Client: A tryptophan sits on a helix at this site on Cytospin-A, with a phenylalanine on a nearby loop. What does a 90-residue minibinder need to suit that surface?

The target sequence is: SQKIDITNFSSSWNDGLAFCAVLHTYLPAHIPYQELGSQDKRRNFTLAFQAAESVGIKCTLDLNEMAHTERPDWQSVMTYVTAIYKYFET

The starting binder is: EEEEEEEEEEEEDEEEFKRRFAEAFREFKRENAGLDPLRLILKFMVFAGEYLQSLLEFYRNNPRIYRRLEALLEDFADRAAAEIQAEMSQ

Predicted complex (target, then binder):
Amino acid sequence: SQKIDITNFSSSWNDGLAFCAVLHTYLPAHIPYQELGSQDKRRNFTLAFQAAESVGIKCTLDLNEMAHTERPDWQSVMTYVTAIYKYFET
Amino acid sequence: EEEEEEEEEEEEDEEEFKRRFAEAFREFKRENAGLDPLRLILKFMVFAGEYLQSLLEFYRNNPRIYRRLEALLEDFADRAAAEIQAEMSQ
């Protein structure tokens, strides 16, 4: 599996791969995780957000904003990922 | 002097927050020993997010102390994520 390096809740999430890793854990058929790289941020965000939306998890993040910042708002990242976790693990 | 007393109470609240959160994090790690790293980070994010919601409710009428405690939580969350990641790299 592709390795992921998460050392914070802001810049570690700025290329979309971490979101894809999370969604691949629960929806592996939606995410071709082994093929993804950090250079196509919009593809990574699109795949993750669409996978979450497919099961009814509303996307609270703005793809354009995420794709253009190196330091996304940490509370916003935590809120979204928490919603994913709670959907699948509670 | 009133300002000094308010600052001392805020510093005591911050030290209490630090102590309680550090203790809760140690217990969190014990209760979740053996989880794979991504799952541990995700579950920690839920744990931290619940603390953030508690801060918001408790200090909604004191935005200055809320912002200080929020910054402390962010710092703890980053250090916790880095600690989890470092353990995965060994």

Consultant: The structures are computed, and every effect on binding is an estimate that no experiment has tested. The binder meets the target with its second and third helices. Each design mutates the parent, meaning the best binder so far, and its mutations carry forward only if predicted binding improves.

Client: Binder Arg39, in helix 2, forms a salt bridge with target Glu89. Gln85, in helix 3, touches target Asp5 and Thr7 and hydrogen-bonds to the Ile6 backbone. After Arg39→Lys/Gln85→Lys, how well does it bind?

Consultant: Probably less well, by the prediction. Lys39 keeps the bridge, while Lys85 trades the backbone hydrogen bond for a salt bridge with target Asp5. That may be a poor exchange, but either mutation could be responsible.

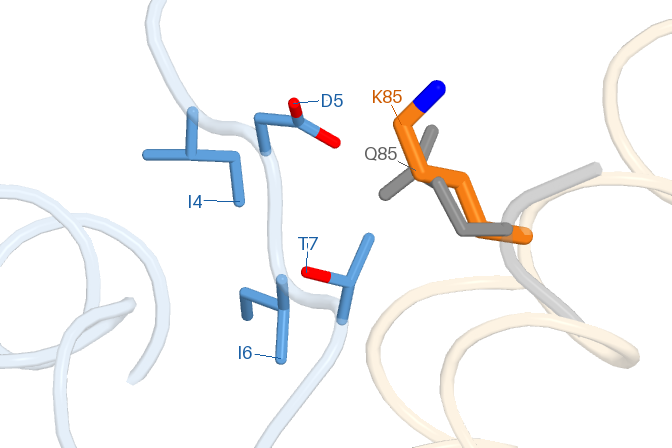
Gln85→Lys beside target Asp5, Ile6 and Thr7, with the old side chain gray, the new one orange and target residues blue. Throughout, dashed lines are the polar contacts of just the one model drawn; the discussion ignores those that don't recur across predictions.

Client: In helix 3, binder Glu74 rests against target Trp74, and Ala77 against target Phe9. Could Glu74→His/Ala77→Gly give a tighter hold?

Consultant: No, a looser hold is predicted. His74 still meets the tryptophan, but Gly77 loses Phe9, and binder Gln85 shifts its hydrogen bond from the backbone of target Ile6 to that of Ile4. Glycine removes a methyl group and tends to destabilize helices, though the histidine could also be the cause.

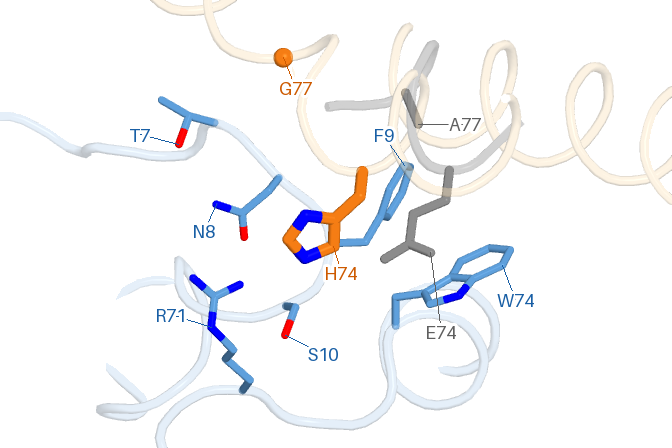
Glu74→His/Ala77→Gly near target Phe9 and Trp74.

Client: Binder Ile41, in helix 2, touches target Ile6. Glu70, in helix 3, lies against target Trp74 and hydrogen-bonds to Gln75. Does Ile41→Thr/Glu70→Val weaken or strengthen binding?

Consultant: It weakens predicted binding. Thr41 still reaches Ile6, but Val70 only grazes Trp74 and loses the hydrogen bond. Less nonpolar surface at 41 and shorter reach at 70 may both contribute.

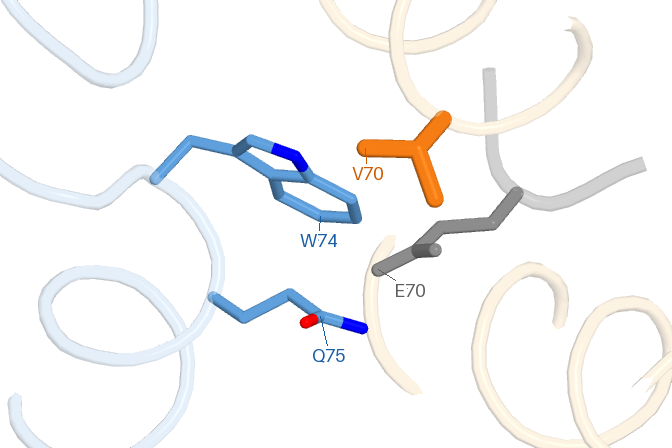
Glu70→Val beside target Trp74 and Gln75.

Client: In helix 2, binder Leu52 contacts target Trp74 and Gln75, while Gln53 has no consistent partner. How is binding after Leu52→Met/Gln53→Met?

Consultant: It is expected to be better, so this design becomes the parent. Met52 keeps Trp74, and both Met53 and binder Leu56 now lie against Trp74 and Gln75. Flexible, nonpolar methionines plausibly help the helix enclose the tryptophan ring, though the credit belongs to the pair.

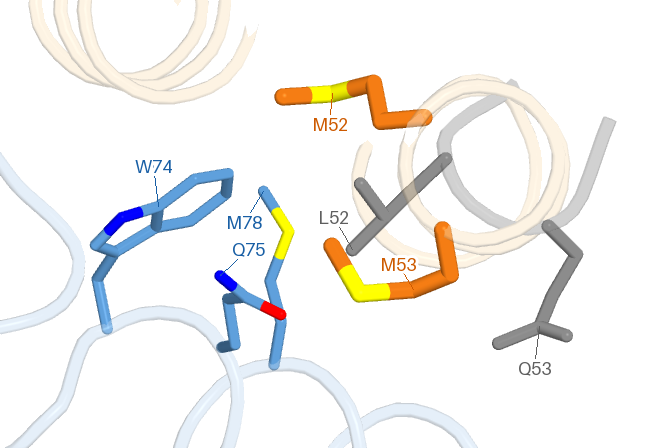
Leu52→Met/Gln53→Met with target Trp74, Gln75 and Met78.

Client: Binder Val46, in helix 2, touches target Tyr85 and Lys86, and binder Gln85 still meets target Asp5, Thr7 and the Ile6 backbone. Could Val46→Tyr/Gln85→Asn tighten the hold?

Consultant: Yes, the modelled hold is tighter, and both mutations carry forward. Tyr46 spans target Thr82, Tyr85, Lys86 and Thr90, while Asn85 sits against target Ile6 and Thr7. The backbone of binder Met45 gains a hydrogen bond to Thr82, although binder Glu50 loses its bridge to Lys86. The ring's wider coverage is a likely reason, but the asparagine may contribute.

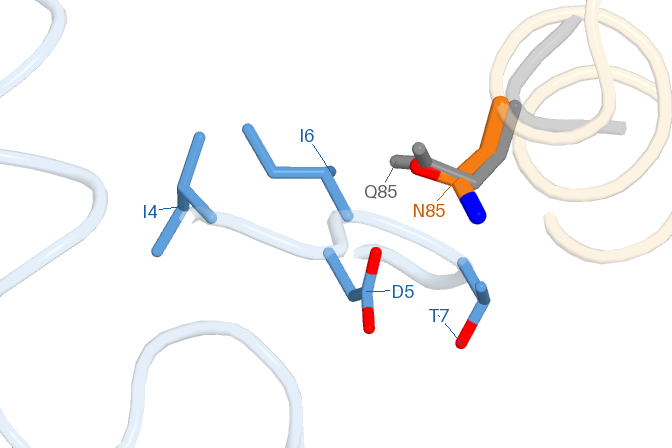
Gln85→Asn beside target Asp5, Ile6 and Thr7.

Client: Binder Lys43, in helix 2, leans on target Tyr85. Glu70 contacts target Trp74 and Gln75, close to the like charge of Asp73. Does Lys43→Glu/Glu70→Ala weaken or strengthen binding?

Consultant: Neither; predicted binding is steady, and the parent stays. Glu43 hydrogen-bonds to Tyr85 and binder Glu50 regains its bridge, but Ala70 makes little contact, and binder Met45 and Tyr46 lose links to target Thr82. The gains, perhaps including relief of charge repulsion, seem to offset the losses.

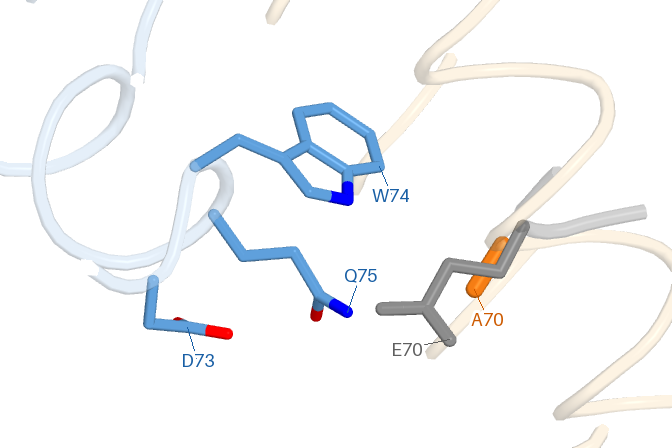
Glu70→Ala near target Asp73, Trp74 and Gln75.

Client: Binder Leu56, in helix 2, covers target Trp74 and Gln75, and Leu73, in helix 3, also meets Trp74. How well does Leu56→Met/Leu73→Met bind?

Consultant: Less well than the parent, the prediction suggests. Met73 keeps the tryptophan, but Met56 loses it and only brushes Gln75. Branched leucine may fit here better than a flexible chain of similar size.

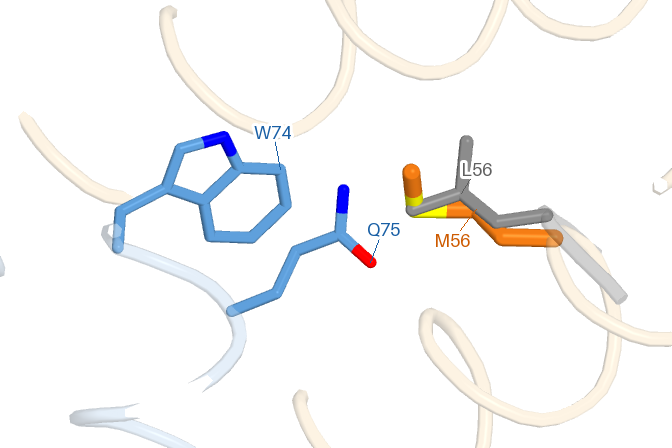
Leu56→Met beside target Trp74 and Gln75.

Client: Binder Arg39 pairs with target Glu89, and Tyr46 covers target Thr82, Tyr85, Lys86 and Thr90. Could Arg39→Tyr/Tyr46→Ile grip more tightly?

Consultant: No, the computed grip is far looser. Tyr39 touches target Thr25 and has no salt bridge, while Ile46 keeps only Tyr85 and Lys86. Losing both a charge pair and the ring's reach probably outweighs the return of binder Glu50's bridge to Lys86.

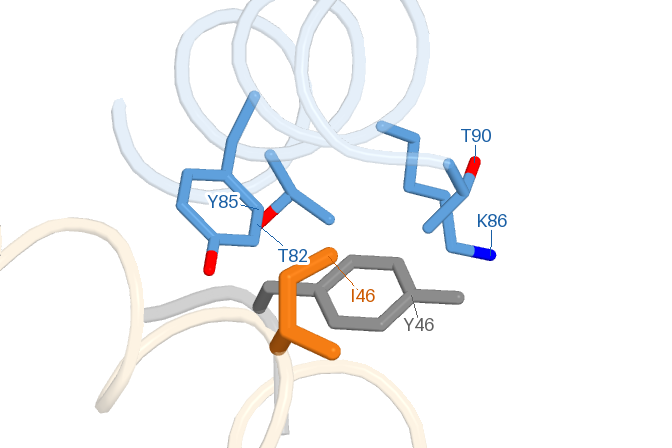
Tyr46→Ile with target Thr82, Tyr85, Lys86 and Thr90.

Client: Binder Phe44, in helix 2, rests on target Phe9, and Tyr46 covers the patch just described. Does Phe44→Tyr/Tyr46→Val weaken or strengthen binding?

Consultant: It greatly weakens predicted binding. Tyr44 has no lasting target contact, binder Ile41 also loses Phe9, and Val46 reaches only target Thr82 and Tyr85. The added hydroxyl may be unwelcome beside Phe9, while valine leaves part of the other patch uncovered.

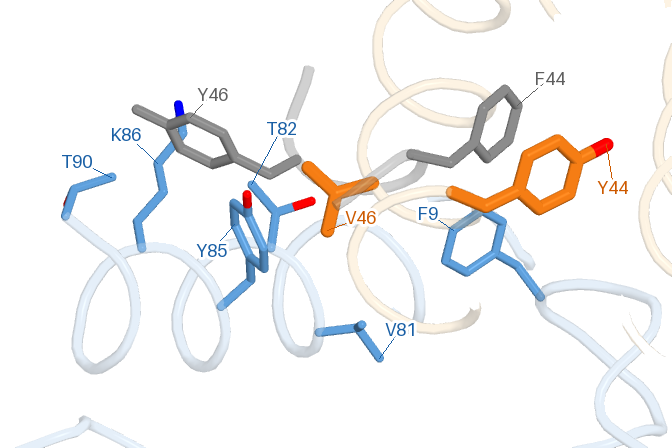
Phe44→Tyr/Tyr46→Val near target Phe9, Thr82, Tyr85 and Lys86.

Client: Binder Lys43 touches target Tyr85, and Leu73 touches target Trp74. After Lys43→Pro/Leu73→Ala, how well does the design bind?

Consultant: Far less well, according to the model. Both new residues keep those partners, though binder Leu38 loses target Val22, so the contacts explain little. Proline likely distorts helix 2, and alanine offers the tryptophan much less surface.

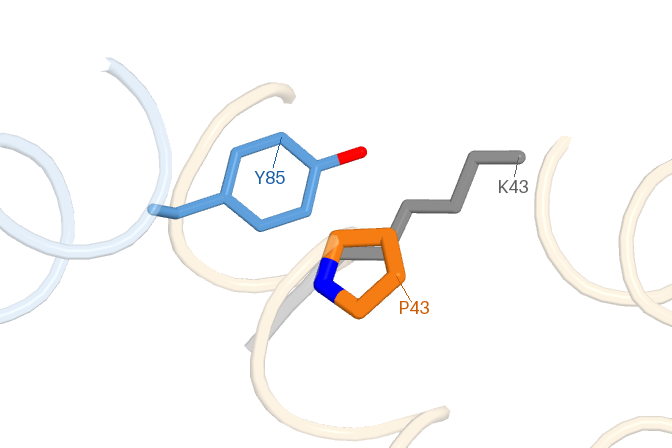
Lys43→Pro beside target Tyr85.

Client: Binder Ala77 meets target Phe9, and Asn85 meets target Ile6 and Thr7. Could Ala77→Gly/Asn85→Lys give a tighter hold?

Consultant: No, the predicted hold stays similar, so neither is kept. Gly77 hardly reaches Phe9, while Lys85 touches Thr7 and forms a salt bridge with target Asp5. The bridge may compensate for lost packing, or both effects may simply be small.

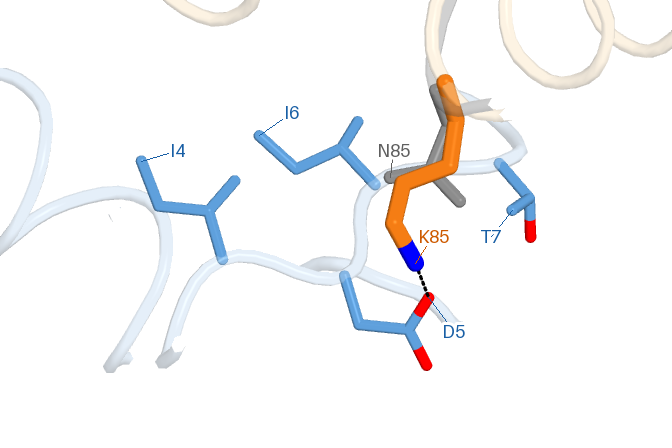
Asn85→Lys near target Asp5, Ile6 and Thr7.

Client: Binder Arg39 bridges to target Glu89, and Ala81, in helix 3, sits against target Thr7 and Phe9. Does Arg39→Gln/Ala81→Arg weaken or strengthen binding?

Consultant: It is predicted to weaken it sharply. The binder cannot be placed reliably on the target, so the new contacts are unknown. Arginine may be too bulky for alanine's space, and glutamine removes the charge that pairs with Glu89.

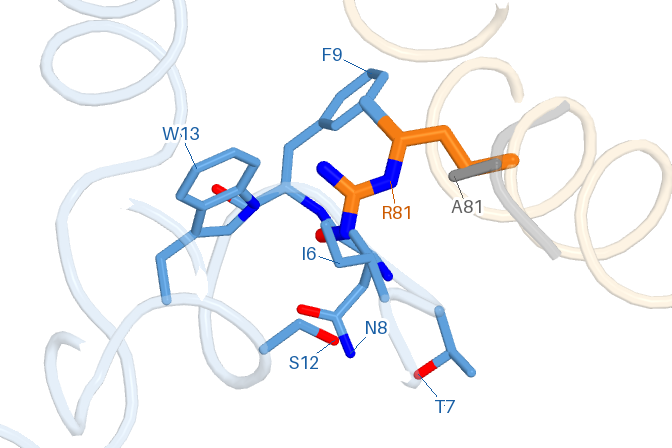
Ala81→Arg with target Thr7, Asn8, Phe9 and Trp13.

Client: Binder Tyr46 lies across target Thr82, Tyr85, Lys86 and Thr90, while Ala82, in helix 3, skims target Thr7. How is binding after Tyr46→Phe/Ala82→Gln?

Consultant: It is expected to be about the same, and the parent stays. Phe46 keeps those partners, and Gln82 hydrogen-bonds to the Thr7 backbone. This suggests that the ring matters more than its hydroxyl at 46, unless the new bond masks a loss.

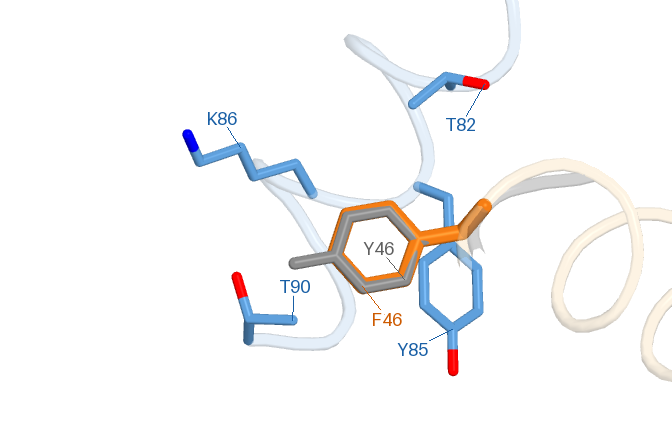
Tyr46→Phe beside target Thr82, Tyr85, Lys86 and Thr90.

Client: Binder Leu42, in helix 2, contacts target Val22 and Tyr26, and Leu73 contacts target Trp74. Could Leu42→Met/Leu73→Lys tighten the hold?

Consultant: No, the modelled hold is much looser. Met42 adds target Val81 and Tyr85, and Lys73 still touches Trp74, but binder Met52 loses target Met78, and Met53 loses Trp74 and Gln75. A charge at 73 may disrupt this nonpolar cluster, although Met42 cannot be ruled out.

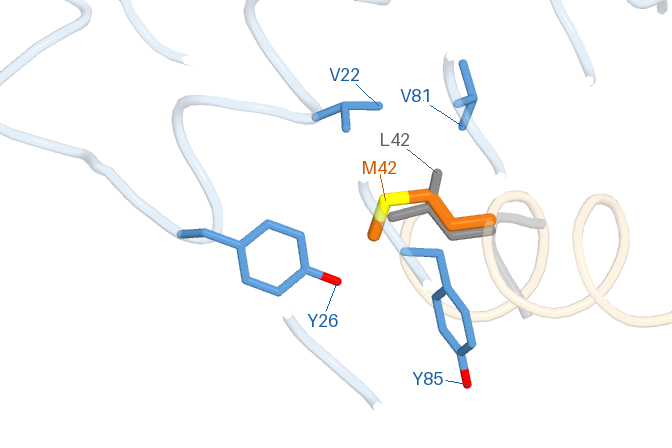
Leu42→Met among target Val22, Tyr26, Val81 and Tyr85.

Client: Binder Met45, in helix 2, reaches target Phe9, Trp13, Met78 and Val81, with a backbone hydrogen bond to Thr82. Met53 touches target Trp74 and Gln75. Does Met45→Val/Met53→Ile weaken or strengthen binding?

Consultant: It strengthens predicted binding, making this the parent. Val45 gives up Trp13 and the hydrogen bond but nestles against Phe9, Met78, Val81 and Thr82, and Ile53 keeps Gln75. Binder Leu42 gains Val81, while Glu70 loses both its bond to Gln75 and its closeness to target Asp73. Compact, less flexible side chains may seat the helix better, though their separate effects are unknown.

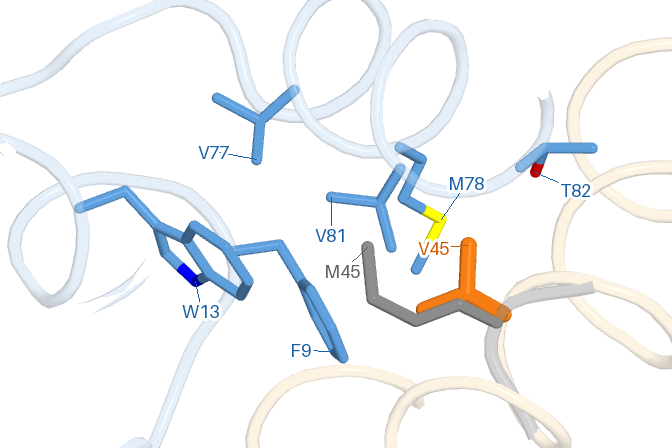
Met45→Val among target Phe9, Trp13, Met78, Val81 and Thr82.

Client: Binder Leu38, in helix 2, lies on target Ala21 and Val22, and Ala77 on target Phe9. How well does Leu38→Phe/Ala77→Gly bind?

Consultant: About as well as the parent in the prediction, so it is not kept. Phe38 adds target Ile4 and Ile6, while Gly77 nearly loses Phe9. Extra packing in one place may balance less in another.

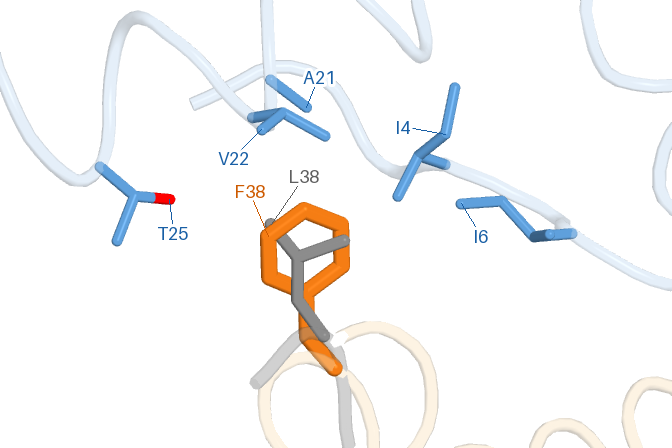
Leu38→Phe near target Ile4, Ile6, Ala21 and Val22.

Client: Binder Tyr46 now touches target Tyr85, Lys86 and Thr90, and Glu70 rests against target Trp74 and hydrogen-bonds to it. Could Tyr46→Val/Glu70→Ser give a tighter grip?

Consultant: No, a looser one is expected. Val46 keeps only Tyr85, and Ser70 merely skims target Trp74 and Gln75. Both are probably too short to cover the same surface, echoing the earlier designs that remove the ring at 46.

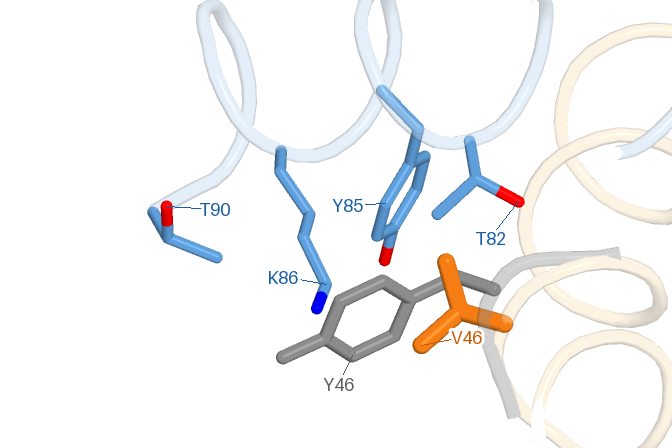
Tyr46→Val with target Thr82, Tyr85, Lys86 and Thr90.

Client: With binder Leu38 on target Ala21 and Val22, and Ala77 on target Phe9, does Leu38→Gly/Ala77→Val weaken or strengthen binding?

Consultant: It weakens computed binding severely. Gly38 loses its partners, while Val77 touches target Phe9, Trp74 and Met78. Removing leucine likely uncovers a nonpolar patch, and valine's added contacts could reflect crowding.

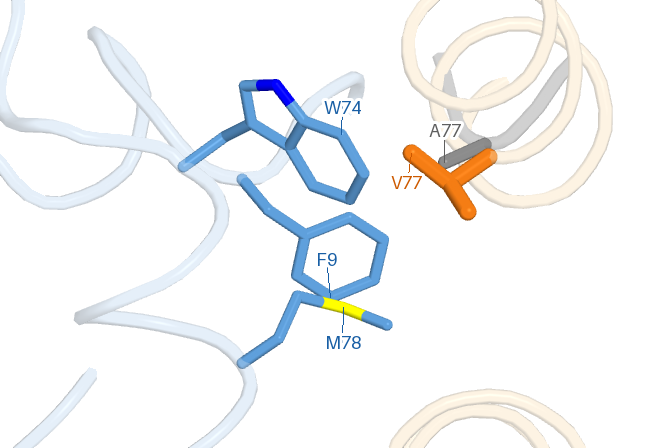
Ala77→Val among target Phe9, Trp74 and Met78.

Client: Binder Glu70 hydrogen-bonds to target Trp74, and Ser89, at the end of helix 3, grazes target Lys3. After Glu70→Ile/Ser89→Trp, how well does the design bind?

Consultant: Probably less well, the model indicates. Trp89 hydrogen-bonds to the backbone of target Ile4, but Ile70 scarcely reaches Trp74 and Gln75, and binder Leu56 loses both. A new bond at the edge apparently cannot repay looser packing around the target's tryptophan.

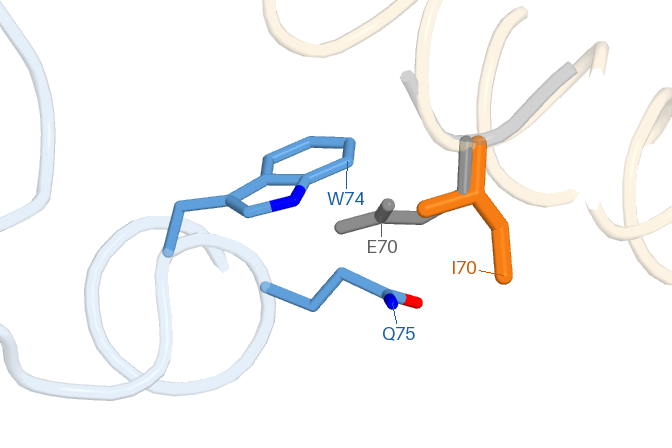
Glu70→Ile beside target Trp74 and Gln75.

Client: Which design comes out best overall?

Consultant: The one carrying Met45→Val/Val46→Tyr/Leu52→Met/Gln53→Ile/Gln85→Asn, which is predicted to bind far better than the start, with a confidently modelled interface.

Its sequence is: EEEEEEEEEEEEDEEEFKRRFAEAFREFKRENAGLDPLRLILKFVYFAGEYMISLLEFYRNNPRIYRRLEALLEDFADRAAAEINAEMSQ

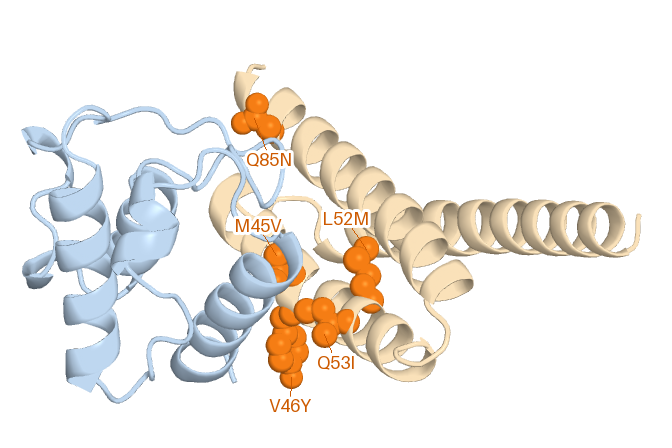
The final complex, with the target pale blue, the binder pale orange and side chains that differ from the start as orange spheres.

Client: So what does this target want from a binder?

Consultant: The mutations come in pairs, so preferences at single positions are inferences. On binder helix 2, the predictions favor a nonpolar face: leucine or phenylalanine at 38 and leucine at 42 toward target Val22, with Ile41, Phe44 and a compact Val45 around target Phe9. They favor an aromatic ring at 46, across target Tyr85, Lys86 and Thr90, and keeping Arg39 opposite target Glu89.

Around target Trp74 and Gln75, they favor leucines at binder 56 and 73, with Met52 and Ile53 nearby. Glutamate suits 70, though alanine is tolerated in one pairing. Further along helix 3, alanines at 77 and 81 fit against target Phe9, and Asn85 offers hydrogen bonds to target Asp5 and the Ile6 backbone.

The predictions argue against proline within helix 2, glycine at 38, a hydroxyl on the ring at 44, a small or charged residue at 73, and bulk at 77 or 81. An added salt bridge or hydrogen bond does not reliably improve predicted binding, especially when nonpolar packing is lost along with it.